The starting design was a 120-residue nanobody set against a TfoX/Sxy family protein from Actinomycetota. All structures and binding outcomes here were computed, not measured. Residues are numbered sequentially along each chain, not by an antibody scheme.

Starting design: QVQLQESGGGLVQAGGSLRLSCAASGSDGSILSMGWYRQAPGKQRELLASIIGKTRTSYADSVKDRFTISRDNAKNTVYLQINSLKPEDTAVYYCNSEPLDDEYDFAQYWGQGTQVTVSS

Target: MAYDEKLADRVREELGARKNIDEIKMFGGLCFTLNGNMACGVRKDGLLVRVAVDEFEQLLKQPGAHTMDMMAGRTPKGFIVVDGASVSTKPTLKKWVARGVAMAAAMPPKAKGKAKVKKKK

In silico complex, binder last:
């Protein structure tokens, strides 16, 4: 589980006492879900944020923002990675976390707050 | 649906080496990462190494100097080279795959595991 624990603590502070927040270890990091939908995540190299697909291209112009580097398959347009240095101040982190929270809050609630390994067939 | 098949385990003397393989099949979706875990009897499953994206690797500190993860770009296959093996490395070694897409459907795919036994 190699992720920036200091950044994870800062994200927890920004999320505050919000209900229905869960933490899931995956993607080599720590993911934060709201009502079972991923809002953001913390990795060793920065912050993963869910974004609106129609805002993807514009948000990529923000400082330190880049696409997911996928092992295989297509690059998702619903996520942006922001370098840790570009979220080093509280206002910049708050802004990015709020984007991810807003996206997750707008999605239908899911029962996937806990990871279930579906080993089937 | 992703199916993962591990191979390469077995019995080896302390100081020896093994190369574990994990072949992924049945997936044409987006895969962010693949990696290796192990679980010794009575212990929790431990993340050892992963490949995230095309080339980024990550290792647990306990194995960083002895284990190397790699991939075959032409196949959805990852490898774990495990060197300088110690009896404490005895465990079942599992391959894992973690997809990510725009809808984010949390799922982890696991292989059946391959036993590594290190004798003194």
């Amino acid at each position: 589980m190699a992720y920036d624990e200091k950044l994870a603590d800062r994200v927890r502070e920004e999320l505050g006492a919000r209900k229905n927040i869960d933490e899931i270890k995956m993607f080599g990091g720590l993911c934060f879900t709201l009502n079972g939908n991923m809002a953001c995540g913390v990795r060793k190299d920065g912050l993963l944020v869910r974004v609106a697909v129609d805002e993807f291209e514009q948000l990529l112009k923000q400082p330190g923002a880049h696409t997911m580097d996928m092992m295989a398959g297509r690059t998702p347009k619903g996520f942006i990675v922001v370098d840790g240095a570009s979220v080093s101040t509280k206002p910049t982190l708050k802004k990015w976390v709020a984007r991810g929270v807003a996206m997750a809050a707008a999605m239908p609630p899911k029962a996937k707050g806990k990871a279930k390994v579906k080993k089937k067939k | 649906q992703v199916q993962l098949q591990e191979s390469g385990g077995g019995l080896v003397q302390a100081g020896g080496s093994l190369r574990l393989s994990c072949a992924a099949s049945g997936s044409d979706g987006s895969i962010l990462s693949m990696g290796w875990y192990r679980q010794a009897p009575g212990k929790q499953r431990e993340l050892l190494a992963s490949i995230i994206g095309k080339t980024r690797t990550s290792y647990a500190d306990s194995v960083k100097d002895r284990f190397t993860i790699s991939r075959d770009n032409a196949k959805n296959t990852v490898y774990l080279q495990i060197n300088s093996l110690k009896p404490e490395d005895t465990a079942v070694y599992y391959c894992n795959s973690e997809p990510l897409d725009d809808e984010y459907d949390f799922a982890q795919y696991w292989g059946q595991g391959t036993q590594v036994t290190v004798s003194s």

The binder sat mainly on two greasy stretches of the target, Met26 to Gly28 and Met68 to Met71. In its first binding loop, CDR1, Ile31 and Met34 lay against target Met71, as did framework Arg71, while Leu32 reached target Phe27, Met68 and Met70. CDR2 hydrogen-bonded to target Asp69. From CDR3, Glu98, Leu100 and Phe106 together covered a patch including target Met26, Phe27 and Phe79. This design was the first baseline, meaning the best design so far, on which each step was built.

Step 1 swapped leucine 100 to proline and aspartate 105 to tyrosine, which was expected to weaken the complex greatly. Leu100 had rested on target Phe27, Met68 and Phe79, while Asp105 had no lasting partner. The variant could not be placed reliably. Proline may have cost hydrophobic contact and bent the loop, but neither swap was tested alone. Both were dropped.

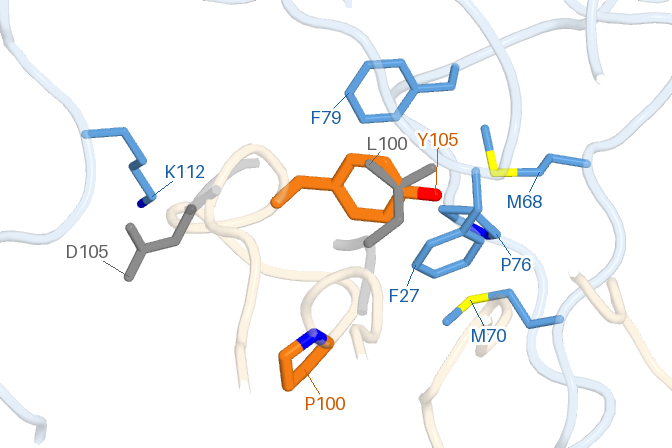
Leucine 100 to proline and aspartate 105 to tyrosine, with old side chains gray, new ones orange, and target residues including Phe27, Met68 and Phe79 blue. Dashes in these pictures mark polar contacts in a single prediction; the text follows the consensus of the predictions, so the two can differ.

In step 2, modeling suggested that swapping isoleucine 31 to valine and leucine 32 to arginine cost much of the affinity. Ile31 had made backbone hydrogen bonds with target Met71 and Ala72, and Leu32 had occupied a nonpolar patch. No trustworthy pose emerged. Burying arginine's charge there is a plausible cause, though valine may have contributed. The baseline stood.

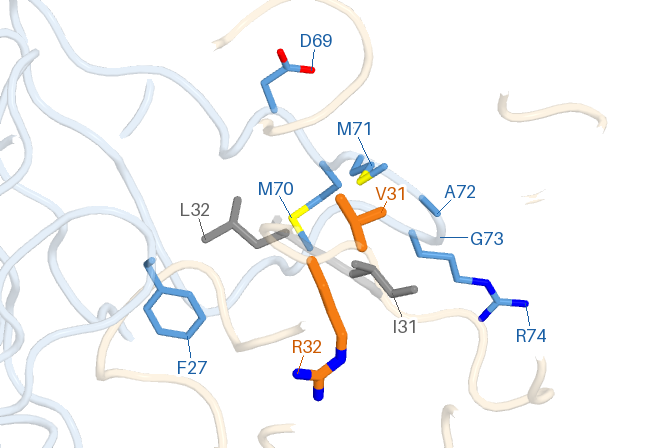
Isoleucine 31 to valine and leucine 32 to arginine, overlaid on the baseline pose beside target Phe27, Met70 and Met71.

For step 3, tyrosine 104 to tryptophan, predicted binding was about level with the baseline. Tyrosine had touched target Met38 and Arg50. The larger ring kept Met38 and reached target Met26, Phe27, Cys31 and Phe79, while its backbone bonded to target Lys110. A wider footprint did not make a better design, and tyrosine stayed.

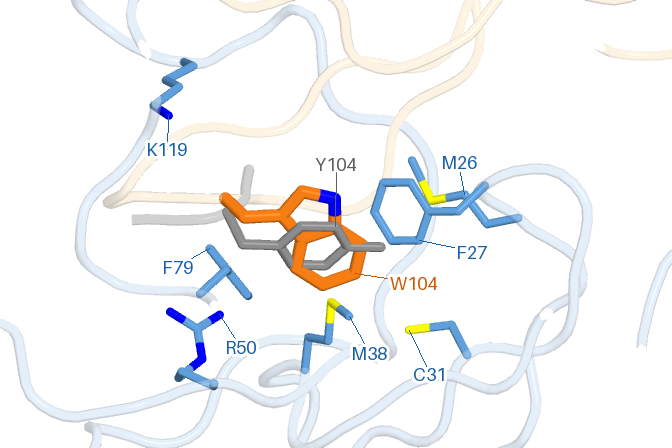
Tyrosine 104 to tryptophan, with target Met26, Phe27, Met38, Arg50 and Phe79.

Step 4 swapped lysine 54 to proline and glutamate 103 to asparagine, and the computed outcome was an improvement. Proline stayed against target Asp69 but, lacking an amide hydrogen, gave up lysine's backbone bond to it. Residue 103 remained peripheral. Binder Ile51 gained contact with target Met71, and binder Leu100 traded target Met68 for Pro76. Proline may have steadied the CDR2 turn, but the credit cannot be divided. Both swaps entered the baseline.

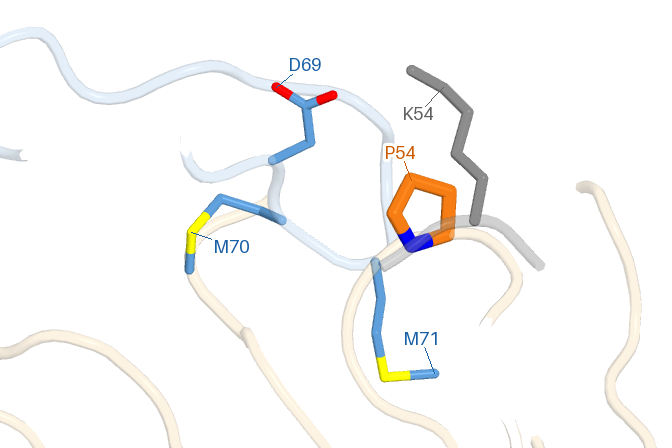
Lysine 54 to proline, with target Asp69, Met70 and Met71.

Step 5, proline 54 to tryptophan with leucine 100 to methionine, was expected to weaken the complex severely. Tryptophan only grazed target Asp69, where proline had sat closely. Methionine reached target Met68 but left Phe79, and binder Ile51 lost target Met71. Either a looser turn or a poorer hydrophobic fit could explain the loss, and neither swap was kept.

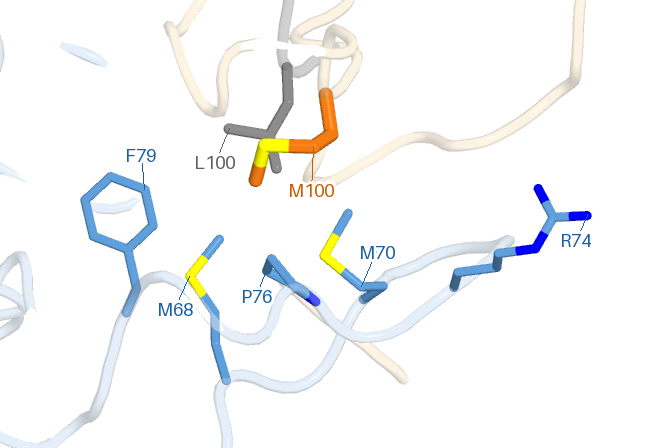
Leucine 100 to methionine, with target Met68, Met70, Pro76 and Phe79.

In step 6, modeling suggested that on swapping leucine 32 to valine the binder gained affinity. In the baseline, leucine had touched target Met68 and Met70, whereas valine touched Phe27 and Met68. The backbone of binder Asp28 also gained a hydrogen bond to target Arg74. A shorter side chain that was still nonpolar probably let CDR1 settle more comfortably. Val32 was carried forward.

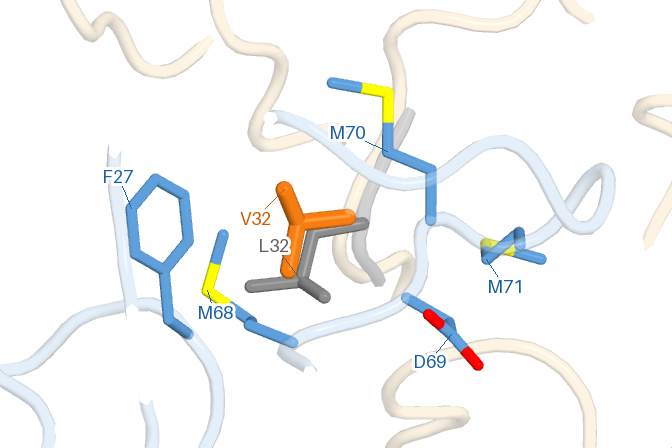
Leucine 32 to valine, with target Phe27, Met68 and Met70.

For step 7, serine 33 to aspartate, predicted binding fell far below the baseline. Serine had only brushed target Phe27 and Met71. Aspartate pressed against Phe27, and binder Leu100 lost its contact with that ring. A carboxylate is costly to strip of water, and an aromatic face probably offered little in return. Serine stayed.

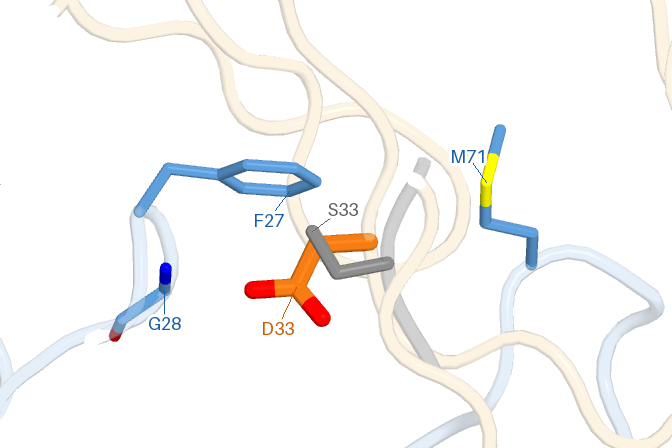
Serine 33 to aspartate, with target Phe27, Gly28 and Met71.

Step 8 swapped alanine 107 to tyrosine and glutamine 108 to arginine, and the modeled result was better engagement. Alanine had hardly reached the target, but tyrosine lay along target Lys114 and hydrogen-bonded to it. Arginine bonded to the backbone of target Lys25, replacing glutamine's contacts with target Met26, Lys116 and Lys118. These longer polar side chains may have anchored the edge of the interface. They joined the baseline as a pair, their separate effects unknown.

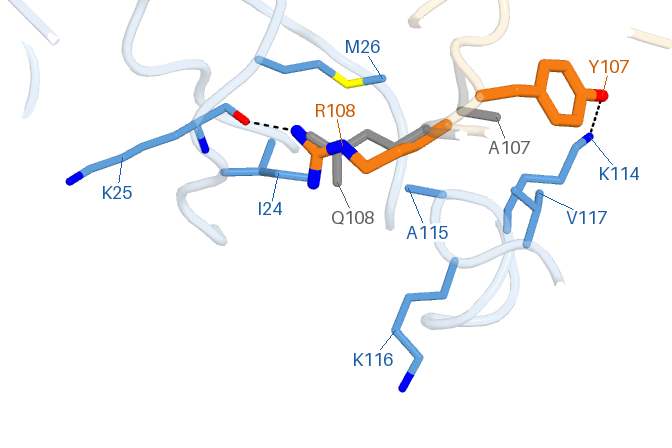
Alanine 107 to tyrosine and glutamine 108 to arginine, with target Lys25, Met26, Lys114 and Lys116.

Step 9, glycine 29 to phenylalanine with isoleucine 52 to valine, was expected to weaken the complex sharply. Glycine had skimmed target Met70, Ala72 and Arg74, and phenylalanine found no stable partner. Valine kept isoleucine's contacts with target Phe27 and Gly28. Hydrogen bonds shifted along CDR1, hinting that the ring disturbed that loop, but the contacts did not settle the cause. Both swaps were discarded.

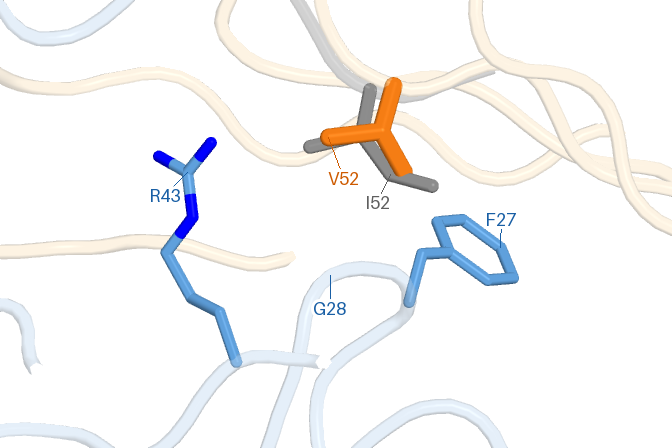
Isoleucine 52 to valine, with target Phe27, Gly28 and Arg43.

In step 10, modeling suggested that after swapping aspartate 101 to tyrosine and tyrosine 104 to glycine, the binder roughly retained its affinity. Residue 101 stayed off the target. Glycine gave up Tyr104's contacts with target Val53 and Pro76 through Phe79, while binder Val32 gained target Met70. Tyr104 may therefore have mattered less than its footprint implied. The baseline was unchanged.

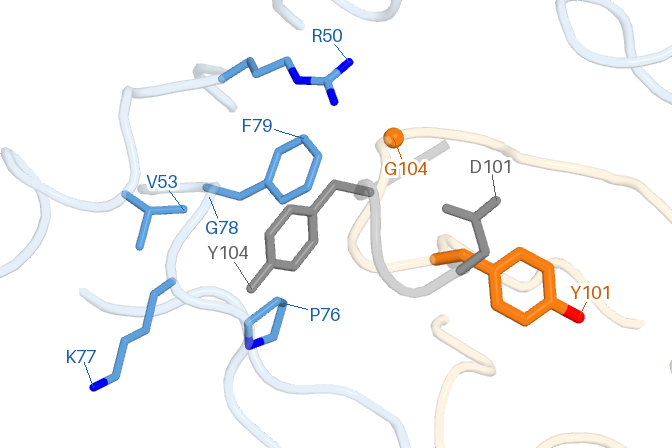
Aspartate 101 to tyrosine and tyrosine 104 to glycine, with target Arg50, Val53, Pro76 and Phe79.

For step 11, arginine 56 to isoleucine with tyrosine 109 to phenylalanine, the binding prediction about matched the baseline. Arginine had sat near the like charge of target Arg43, whereas isoleucine leaned on target Lys44 and Asp45. Residue 109 went from no regular contact to a faint one with target Lys118. Removing the apparent repulsion brought no net gain in this pairing, so neither swap was adopted.

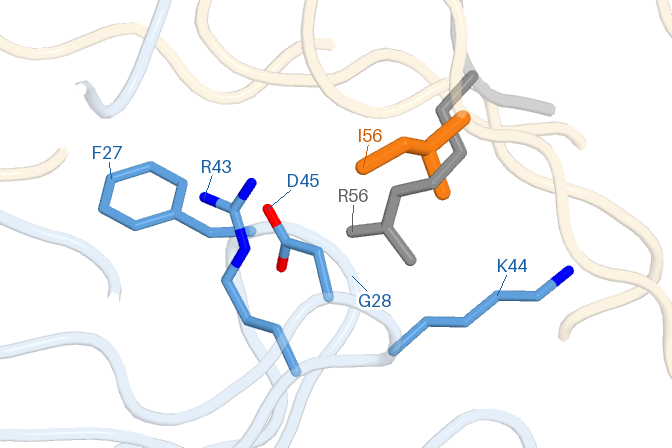
Arginine 56 to isoleucine, with target Arg43, Lys44 and Asp45.

Step 12 swapped isoleucine 31 to leucine and serine 50 to glycine, and the computed outcome was a large loss. Leucine preserved the packing and backbone bond with target Met71. Glycine, unlike serine, came within reach of target Phe27, which now met binder Ser33, Tyr37 and Leu47 and left Val32. Removing the serine side chain may have opened a hollow that drew the ring out of place, though leucine could share the blame. The baseline held.

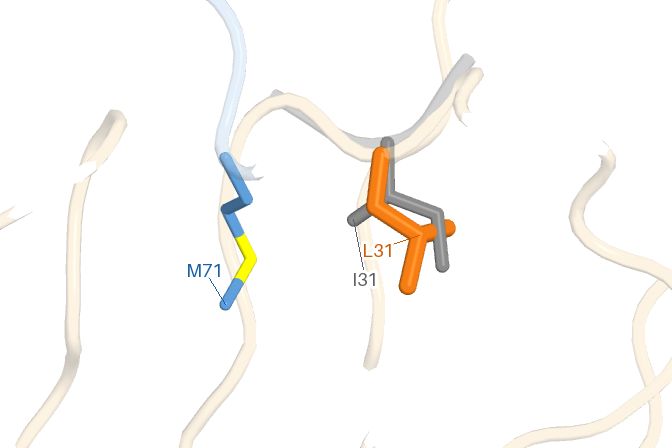
Isoleucine 31 to leucine, with target Met71.

Step 13, glycine 29 to aspartate, was expected to leave the complex essentially unchanged. Both residues made only glancing contact with target Met70, Ala72 and Arg74. Binder Asp28 lost its bond to target Arg74, suggesting that this bond was dispensable. The new charge was probably tolerated because it could remain in water. Glycine was retained.

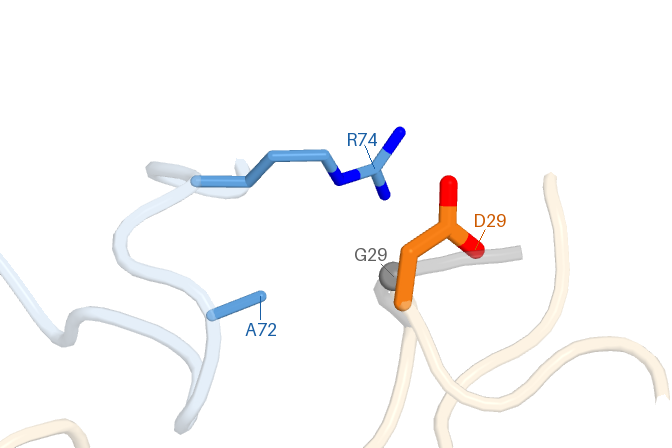
Glycine 29 to aspartate, with target Ala72 and Arg74.

In step 14, modeling suggested that with aspartate 101 to tyrosine alone, affinity stayed about the same. Neither side chain engaged the target. Nearby, binder Asp102 gained a salt bridge with target Arg74, while binder Tyr104 lost target Pro76 and Lys77. The swap was not kept, but its neutrality made it unlikely that Tyr101 had masked a serious loss in step 10.

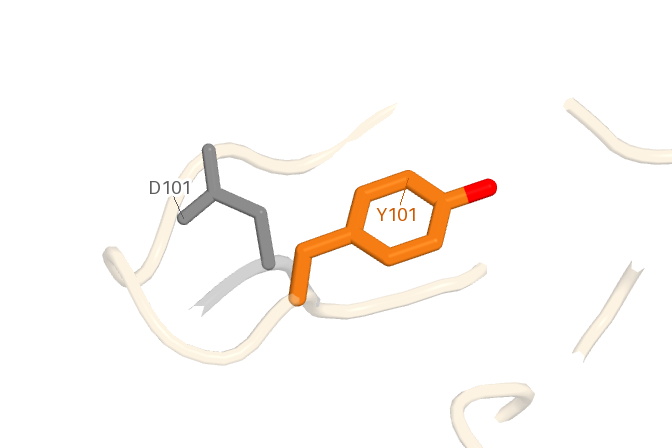
Aspartate 101 to tyrosine, with no target residue near enough to be drawn.

For step 15, serine 30 to phenylalanine with glycine 53 to asparagine, predicted binding was much weaker than the baseline's. Both original residues had sat lightly beside the target loop around Met70. The variant had no dependable pose, so crowding of that loop is only a guess, and neither swap can be singled out. Both were set aside.

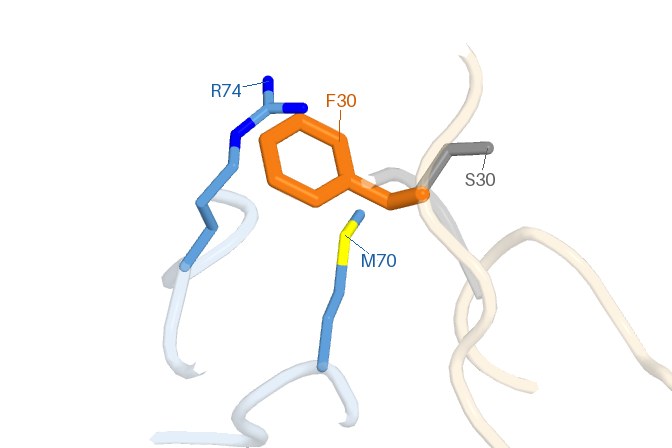
Serine 30 to phenylalanine, overlaid on the baseline pose beside target Met70 and Arg74.

Step 16 swapped phenylalanine 106 to methionine and tyrosine 109 to leucine, and the modeled result was a loss of engagement. Methionine kept target Met26, Phe27 and Met38 but exchanged target Thr33 and Ala115 for Cys31. Residue 109 had no persistent contact in either form. A rigid ring may fill this patch better than a flexible chain, although an indirect effect of Leu109 remains possible. Neither swap went forward.

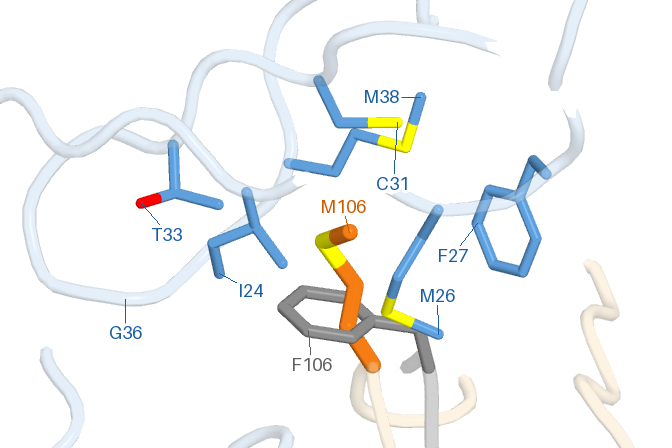
Phenylalanine 106 to methionine, with target Met26, Phe27, Cys31, Thr33 and Met38.

Step 17, glycine 29 to phenylalanine with serine 50 to glycine, was expected to weaken the complex greatly. Phenylalanine merely brushed target Gly73. As in step 12, target Phe27 approached binder Gly50, met Tyr37 and Leu47, and parted from Val32. The recurrence supported the idea that Ser50 helps position that ring, but each swap had already appeared in a losing pair and neither was isolated. The baseline stood.

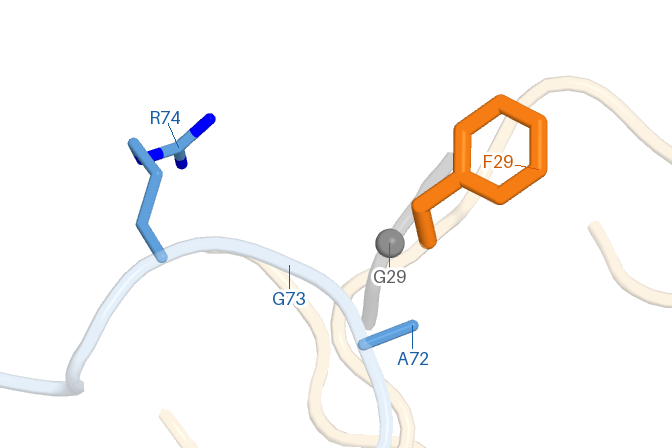
Glycine 29 to phenylalanine, with target Ala72, Gly73 and Arg74.

In step 18, modeling suggested that swapping glycine 53 to isoleucine caused a large drop in affinity. Isoleucine pressed on target Met70 and Met71, which glycine had only skimmed, but binder Met34 and Ile51 both lost Met71. The added bulk apparently pried that methionine from its pocket, and it may also have strained the turn. Glycine stayed.

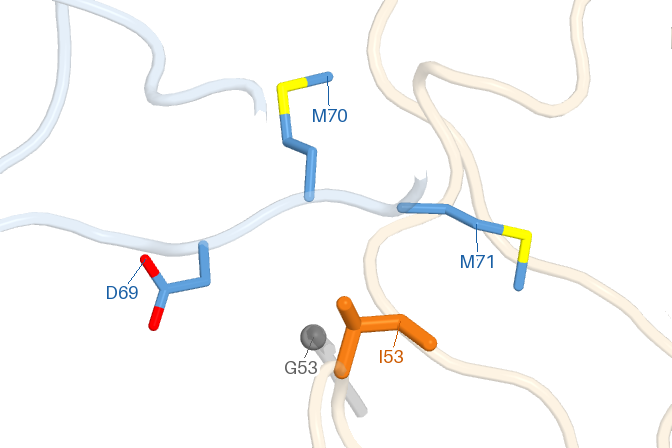
Glycine 53 to isoleucine, with target Asp69, Met70 and Met71.

The best design overall was the baseline reached in step 8. It carried leucine 32 to valine, lysine 54 to proline, glutamate 103 to asparagine, alanine 107 to tyrosine and glutamine 108 to arginine. It was predicted to bind far better than the start, and its interface was modeled with confidence.

Final design: QVQLQESGGGLVQAGGSLRLSCAASGSDGSIVSMGWYRQAPGKQRELLASIIGPTRTSYADSVKDRFTISRDNAKNTVYLQINSLKPEDTAVYYCNSEPLDDNYDFYRYWGQGTQVTVSS

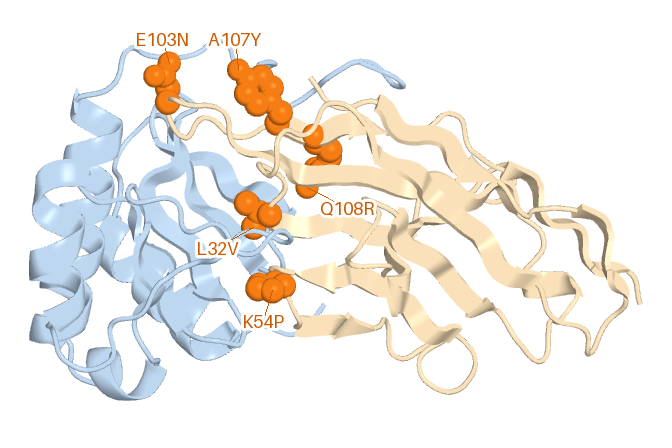
The whole final complex, with the target pale blue, the binder pale orange, and side chains that differ from the start as orange spheres.

Taken together, the predictions favored a binder that fitted closely around target Phe27 and Met71. Binder Ile31, Met34, Ile51 and Arg71 enclosed the methionine, while Val32, Ile52, Glu98, Leu100 and Phe106 surrounded the phenylalanine. The clearest preference was for a compact nonpolar residue at binder position 32. Leucine at 100 and an aromatic ring at 106 also looked worth keeping, on the evidence of paired swaps. Toward the edges, the predictions favored Pro54 with Asn103, and the hydrogen-bonding pair Tyr107 and Arg108, with binder Asp105 forming salt bridges to target Lys110 and Lys114. Binder positions 56, 101 and 104 tolerated change without benefit.

The predictions argued most directly against aspartate at binder position 33 and bulk at 53. Paired swaps also cast doubt on arginine at 32, proline at 100, glycine at 50, and large rings at 29, 30 or 54. Extra contacts alone were a poor guide, and the favored designs kept the residues beside the two hydrophobic anchors, Ser33 and Gly53 of the binder, small and uncharged.